# Tuning an antibody Fv against a bitter melon protease inhibitor

The target is the Glu S. griseus protease inhibitor, a small protein from bitter melon (Momordica charantia). Its site for the binder, an antibody Fv, consists mainly of a helix and neighbouring loops, where small hydrophobic side chains lie among charged ones.

Target sequence: SQCQGKRSWPQLVGSTGAAAKAVIERENPRVRAVIVRVGSPVTADFRCDRVRVWVTERGIVARPPAIG

Starting Fv sequence: VH: EVQLVQSGAEVKKPGESLKISCKGSGYTFTDYFIGWVRQMPGKGLEWMGDIFPSLSRTYYSEKFKVQVTISADKSISTAYLQWSSLKASDTAMYYCARPLGGGKIINSYWGQGTLVTVSS VL: DIVMTQTPLSLSVTPGQPASISCRSSQSLVRSDGINFLHWYLQKPGQSPQLLIYEASNRFEGVPDRFSGSGSGTDFTLKISRVEAEDVGVYYCMQTFSARPTFGQGTKVEIK

Residues are numbered sequentially along each chain, not by an antibody scheme. All structures and binding outcomes here are computed, not measured.

In the starting model, heavy-chain F33 and F52 together cover target A19, A22 and V23 on the helix. Target R26 lies against heavy-chain F33, Y59 and I105 and forms a salt bridge with heavy-chain D50, while target E27 pairs with heavy-chain R57. Light-chain R31 reaches target P29, R30 and R32, just beyond the helix. Each trial mutates the current lead, initially this starting design, and is compared with it.

## Trial 1: heavy-chain D31E, P99G and G103S; light-chain R100P

All told, this variant is predicted to bind about as strongly as the current lead. In CDR-H3, G103 only skims the helix, whereas serine rests against target A22 and E25 and hydrogen bonds to the latter. The other mutated positions make no lasting contact before or after. Light-chain F37 gains contact with target P29, but light-chain A99 loses its backbone hydrogen bond to target R26, so gains and losses may cancel. The mutations are not kept.

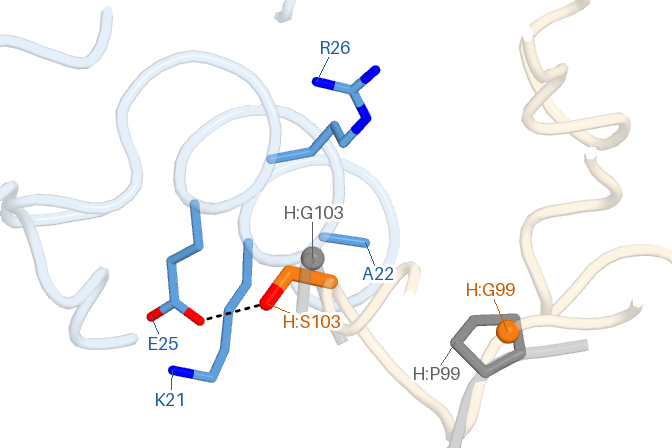
Heavy-chain G103S and P99G with target K21, A22, E25 and R26, showing old side chains in gray, new ones in orange and target residues in blue. These views use one predicted model apiece and draw its polar contacts as dashes; some don't hold up in repeat predictions, and the text doesn't count them.

## Trial 2: heavy-chain G102M and I105K

Under these CDR-H3 mutations, interaction with the target is predicted to be disfavoured. K105 touches target R26 as isoleucine did, but sets one positive charge beside another. M102 gives up glycine's faint contact with target A22, and light-chain R31 no longer rests on target R32. Repulsion is a plausible cause, though the mutations are not tested separately. Both are dropped.

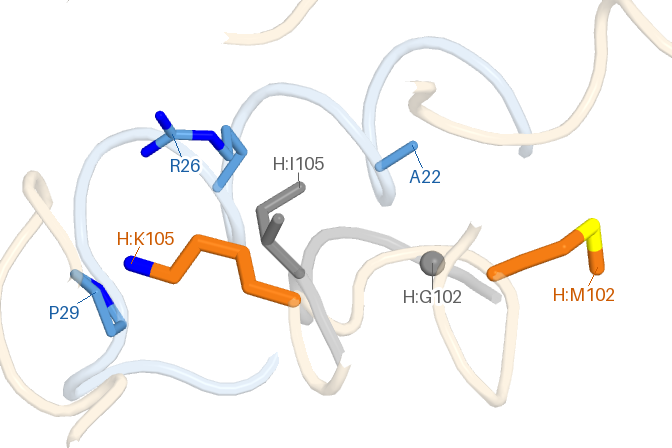
Heavy-chain I105K and G102M with target A22, R26 and P29.

## Trial 3: heavy-chain L55F, G103H and I105E; light-chain F97E

With these mutations present, the binder's hold is expected to loosen greatly. Originally, I105 lies against target R26, L55 and G103 graze the helix, and F97 grazes target P29 and R30. The variant cannot be placed reliably on the target, so its contacts offer no explanation. The current lead stays.

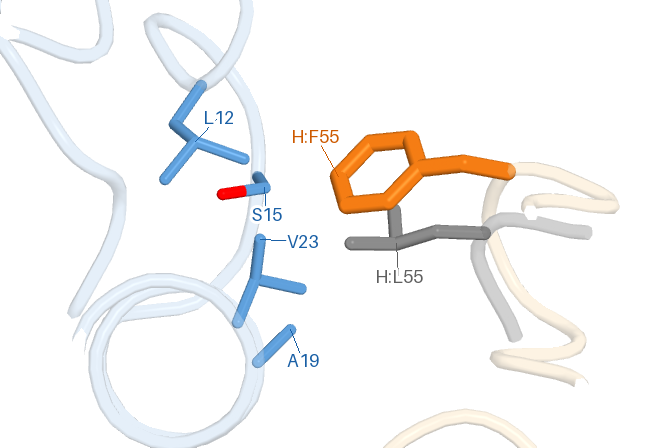
Heavy-chain L55F with target L12, S15, A19 and V23.

## Trial 4: heavy-chain K104G; light-chain F97M

Upon K104G and F97M, the complex is predicted to form about as readily as before. In CDR-L3, the flexible methionine settles against target R30, which phenylalanine hardly reaches. Neither residue at heavy-chain 104 engages the target steadily. Light-chain F37 gains contact with target P29, while light-chain R31 loses its packing with target R32. The pair is set aside.

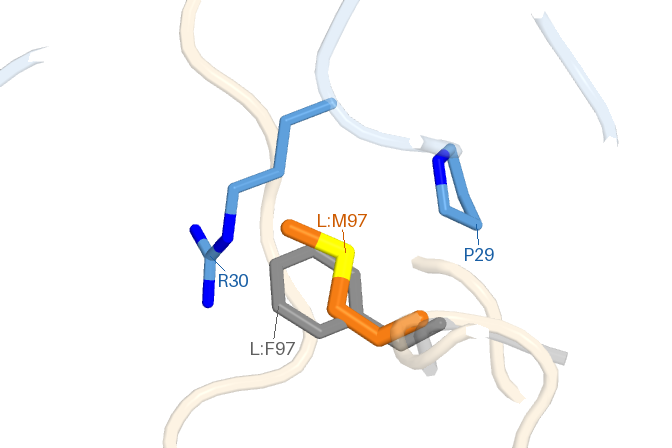
Light-chain F97M with target P29 and R30.

## Trial 5: heavy-chain Y59Q; light-chain A99Q

With Y59Q and A99Q, predicted binding holds steady. In CDR-H2, Q59 still touches target R26 but loses tyrosine's packing and hydrogen bond with target E27. In CDR-L3, Q99 retains the backbone bond to R26, leans on E27 and hydrogen bonds to its backbone. One chain may be making up for what the other surrenders. Neither mutation is kept.

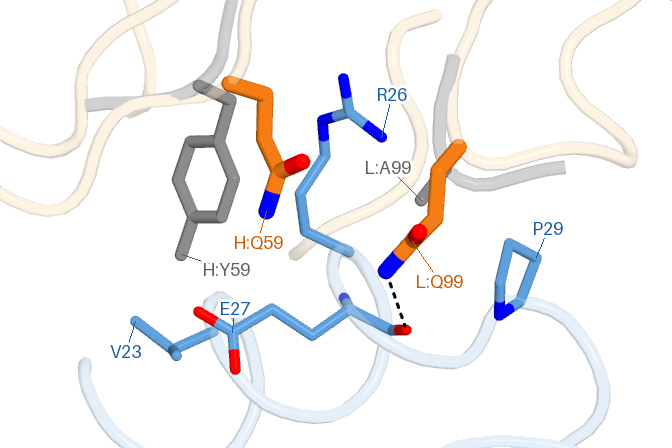
Light-chain A99Q and heavy-chain Y59Q with target V23, R26, E27 and P29.

## Trial 6: light-chain F37L

Overall, the F37L variant is predicted to bind much as the current lead does. Both phenylalanine and leucine at this CDR-L1 position only brush target P29, which suggests that the aromatic ring contributes little. Some contacts shift elsewhere without net benefit, and F37 stays.

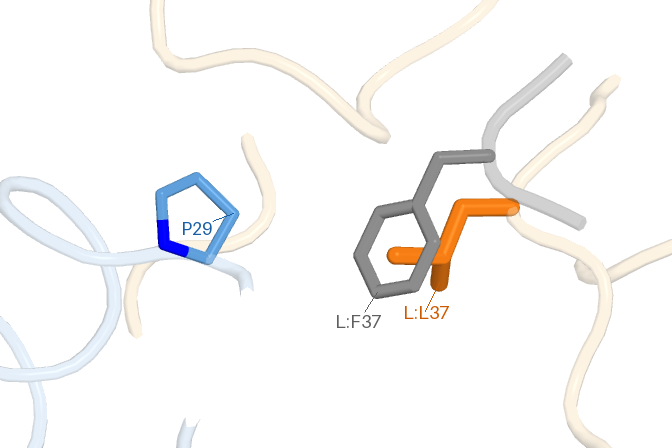
Light-chain F37L with target P29.

## Trial 7: heavy-chain D50W; light-chain F97K

Under D50W and F97K, the modelled interaction is strongly disfavoured, and no dependable binding arrangement emerges. Tryptophan cannot replace the salt bridge from D50, in CDR-H2, to target R26. Lysine, meanwhile, brings positive charge to a position formerly near target R30. Either change could be responsible, and both are discarded.

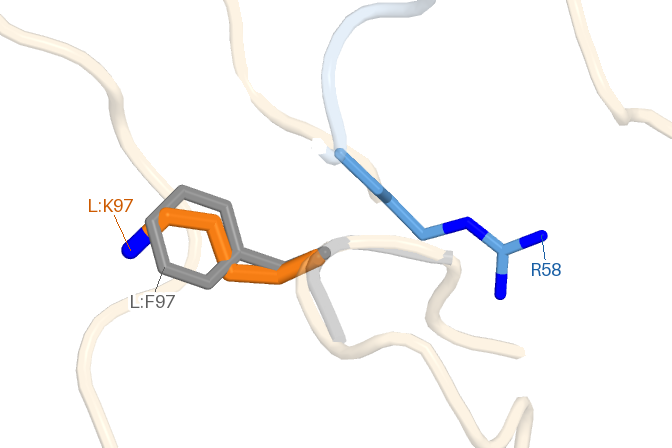
Light-chain F97K with target R58, with the old binder superimposed on the new pose.

## Trial 8: light-chain R31F

With R31F in place, the binder's grip is expected to stay about the same. The CDR-L1 arginine hydrogen bonds to the backbone of target P29 and lies along target R30 and R32, close to the latter's like charge. Phenylalanine spreads over target R30, V31 and R32 with neither the bond nor the charge. The trade appears even, and R31 is retained.

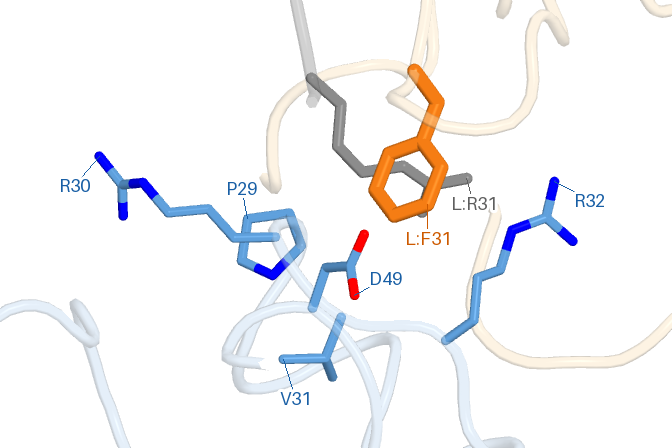
Light-chain R31F with target P29, R30, V31, R32 and D49.

## Trial 9: heavy-chain D50N

Upon D50N, the complex is predicted to form far less readily, and the model no longer settles on a trustworthy pose. Asparagine is nearly the size of aspartate but lacks the charge that pairs with target R26. Because this small change is made alone, it strongly suggests that the salt bridge anchors the interface. Losing that bridge could also account for trial 7. D50 stays.

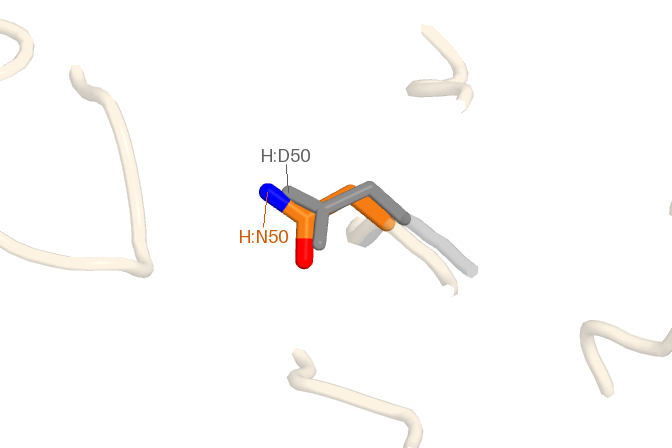
Heavy-chain D50N, with the old binder superimposed on the new pose and no target residue near enough to draw.

## Trial 10: heavy-chain I105V; light-chain F97M

With I105V and F97M, predicted binding improves over the current lead. The smaller valine preserves contact with target R26, methionine again fits against target R30, and light-chain S32 sits more closely on target D49. F97M brought no net gain alongside K104G in trial 4, so valine or the pairing may matter, but neither mutation is isolated. This variant becomes the current lead.

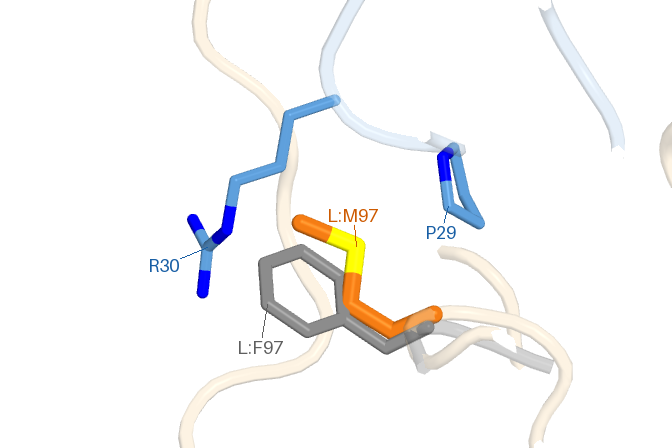
Light-chain F97M with target P29 and R30.

## Trial 11: heavy-chain T58S; light-chain F37L

On balance, this variant is predicted to bind no differently. In the current lead F37 now rests on target P29, and leucine does likewise, so either hydrophobic side chain seems adequate. Heavy-chain 58, in CDR-H2, has no stable contact as threonine or serine. Light-chain R31 loses its packing against target R32. The current lead is unchanged.

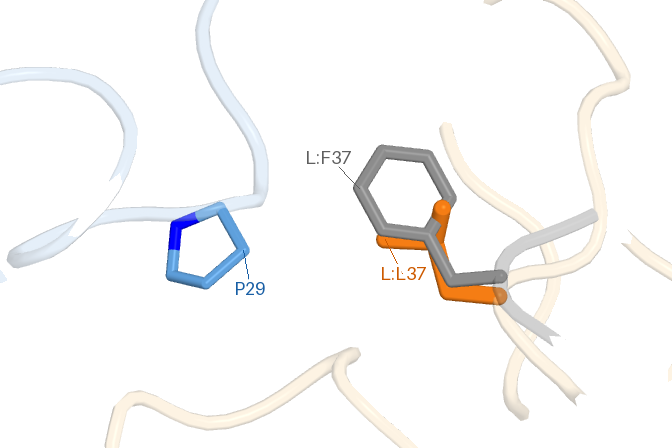
Light-chain F37L beside target P29.

## Trial 12: light-chain S32N

Under S32N, the computed interaction is essentially unaffected. The CDR-L1 serine touches and hydrogen bonds to target D49, whereas asparagine scarcely reaches it. That bond therefore seems dispensable, although nothing is gained by giving it up, and S32 remains.

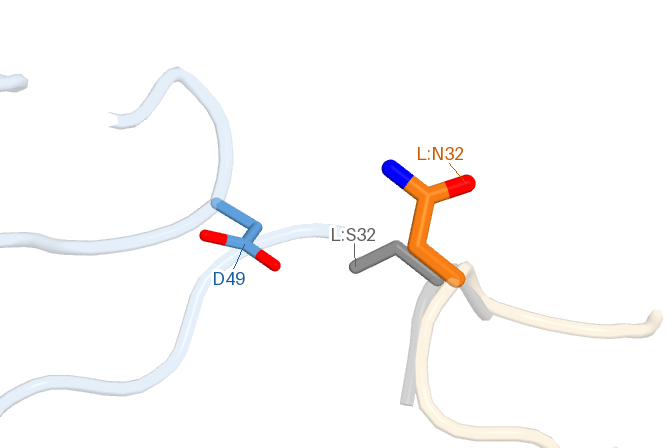
Light-chain S32N with target D49.

## Trial 13: heavy-chain T58S, G102P, G103S and N107F

With these mutations present, the binder's hold is expected to tighten slightly. As in trial 1, S103 turns glycine's glancing approach into close contact with target A22 and E25, including a hydrogen bond to E25. P102, like the glycine before it, only grazes A22, and positions 58 and 107 remain without steady contacts.

Replacing adjacent glycines may stiffen CDR-H3 and reduce the cost of ordering it on binding. However, G103S was also part of a neutral variant, and no single mutation can take the credit. All four pass into the current lead.

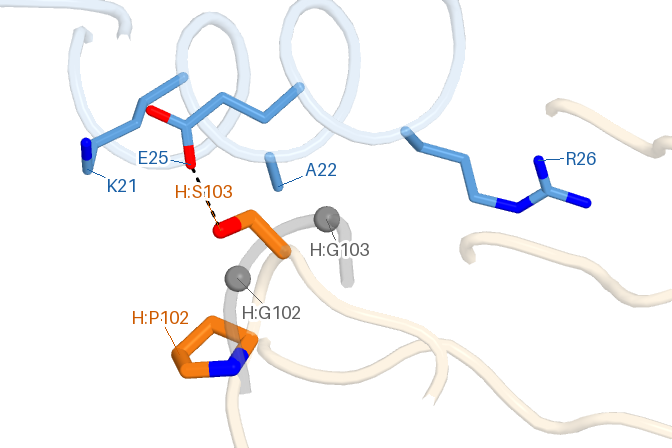
Heavy-chain G103S and G102P with target K21, A22, E25 and R26.

## Trial 14: light-chain S98W and P101E

Upon these CDR-L3 mutations, the complex is predicted to form far less readily. S98 and P101 lie at the fringes of target P29 and R26, respectively. Their replacements look productive, with W98 against target R30 and E101 in a salt bridge with R26. Yet light-chain M97 loses its contact with R30, and heavy-chain F52 and S103 lose theirs with target V23 and A22, respectively. The larger side chains may unseat the existing fit, and neither is kept.

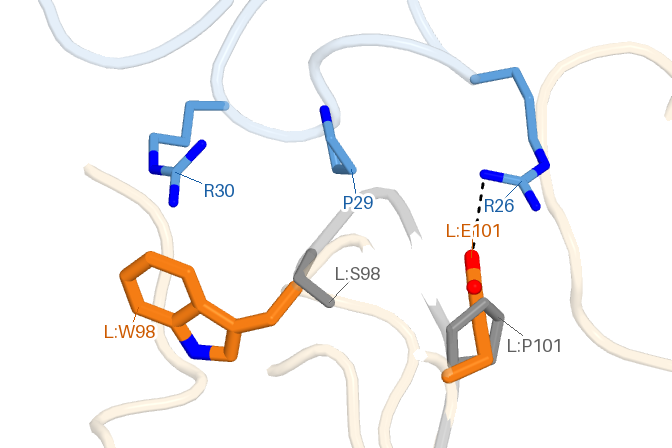
Light-chain S98W and P101E with target R26, P29 and R30.

## Trial 15: heavy-chain V105W

With V105W, predicted binding improves slightly. Like valine, tryptophan lies against target R26, and its broad aromatic face may suit arginine's flat, charged end. Bulk alone is a doubtful explanation, since the earlier move from isoleucine to valine also accompanied a gain. Nearby, heavy-chain S103 shifts onto target K21, giving up target A22 and the hydrogen bond to target E25. This variant becomes the current lead.

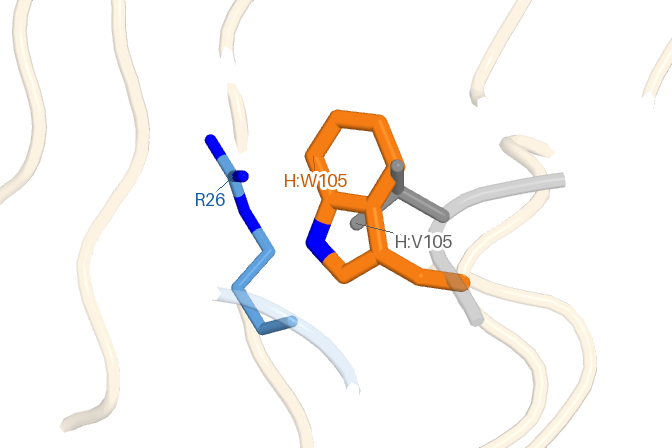
Heavy-chain V105W with target R26.

## Trial 16: heavy-chain R57F and W105D

All told, this variant is predicted to bind far more weakly. In CDR-H2, F57 still touches target V23 and removes a like charge near target K6, but it loses arginine's salt bridge to target E27 and its contact with target Q11. D105 adds a salt bridge to target R26, and heavy-chain S103 returns from target K21 to E25. These gains apparently cannot offset the loss of the E27 pairing, the tryptophan ring or both. The mutations are discarded.

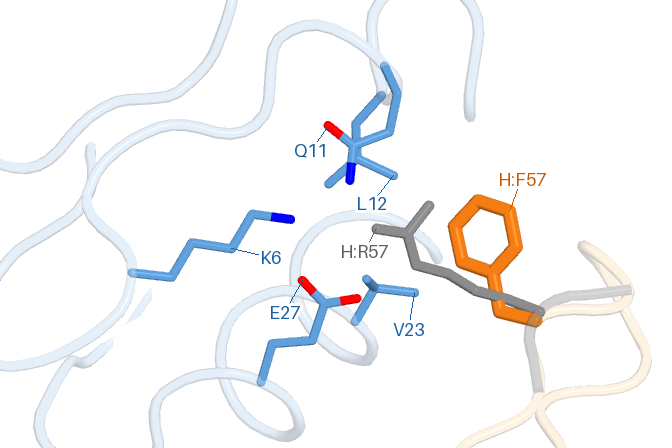
Heavy-chain R57F with target K6, Q11, L12, V23 and E27.

## The resulting design

The best design overall comes from trial 15. Relative to the start, it carries heavy-chain T58S, G102P, G103S, I105W and N107F, plus light-chain F97M. It is predicted to bind far better than the starting Fv, and its interface is modelled with confidence.

Final Fv sequence: VH: EVQLVQSGAEVKKPGESLKISCKGSGYTFTDYFIGWVRQMPGKGLEWMGDIFPSLSRSYYSEKFKVQVTISADKSISTAYLQWSSLKASDTAMYYCARPLGPSKWIFSYWGQGTLVTVSS VL: DIVMTQTPLSLSVTPGQPASISCRSSQSLVRSDGINFLHWYLQKPGQSPQLLIYEASNRFEGVPDRFSGSGSGTDFTLKISRVEAEDVGVYYCMQTMSARPTFGQGTKVEIK

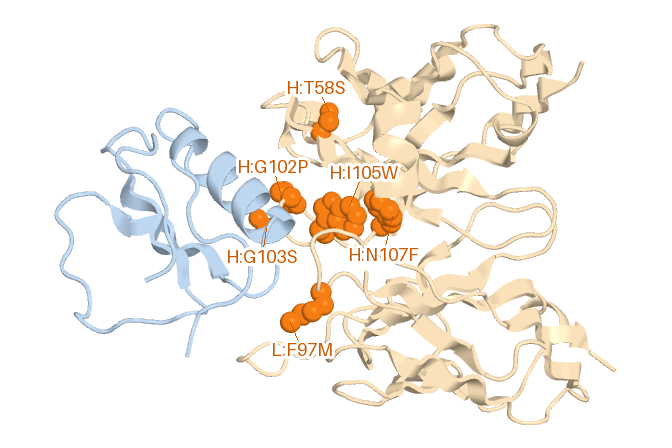
The whole final complex, with the target in pale blue, the binder in pale orange and side chains that differ from the start as orange spheres.

## What this target wants from a binder

Above all, the predictions favour a negative charge at heavy-chain 50, where aspartate pairs with target R26. Around that arginine they favour uncharged packing from heavy-chain F33 and position 105, where tryptophan slightly outperforms valine. Heavy-chain F52 covers the helix's hydrophobic patch, and heavy-chain R57 appears worth keeping opposite target E27, though it is never changed alone. Proline and serine at heavy-chain 102 and 103 are supported only as part of a group.

The light chain covers the region beyond the helix, with M97 against target R30 and, in the final model, D33 in a salt bridge with target R32. Light-chain positions 31, 32 and 37 tolerate the replacements tried.

The predictions argue against neutralising heavy-chain D50 and, less directly, against adding charge around target R26. Every variant with a charged residue at heavy-chain 105 or light-chain 101 fares worse, although each carries other mutations too. The favoured arrangement keeps the existing salt bridge to R26 and surrounds it with hydrophobic and aromatic side chains.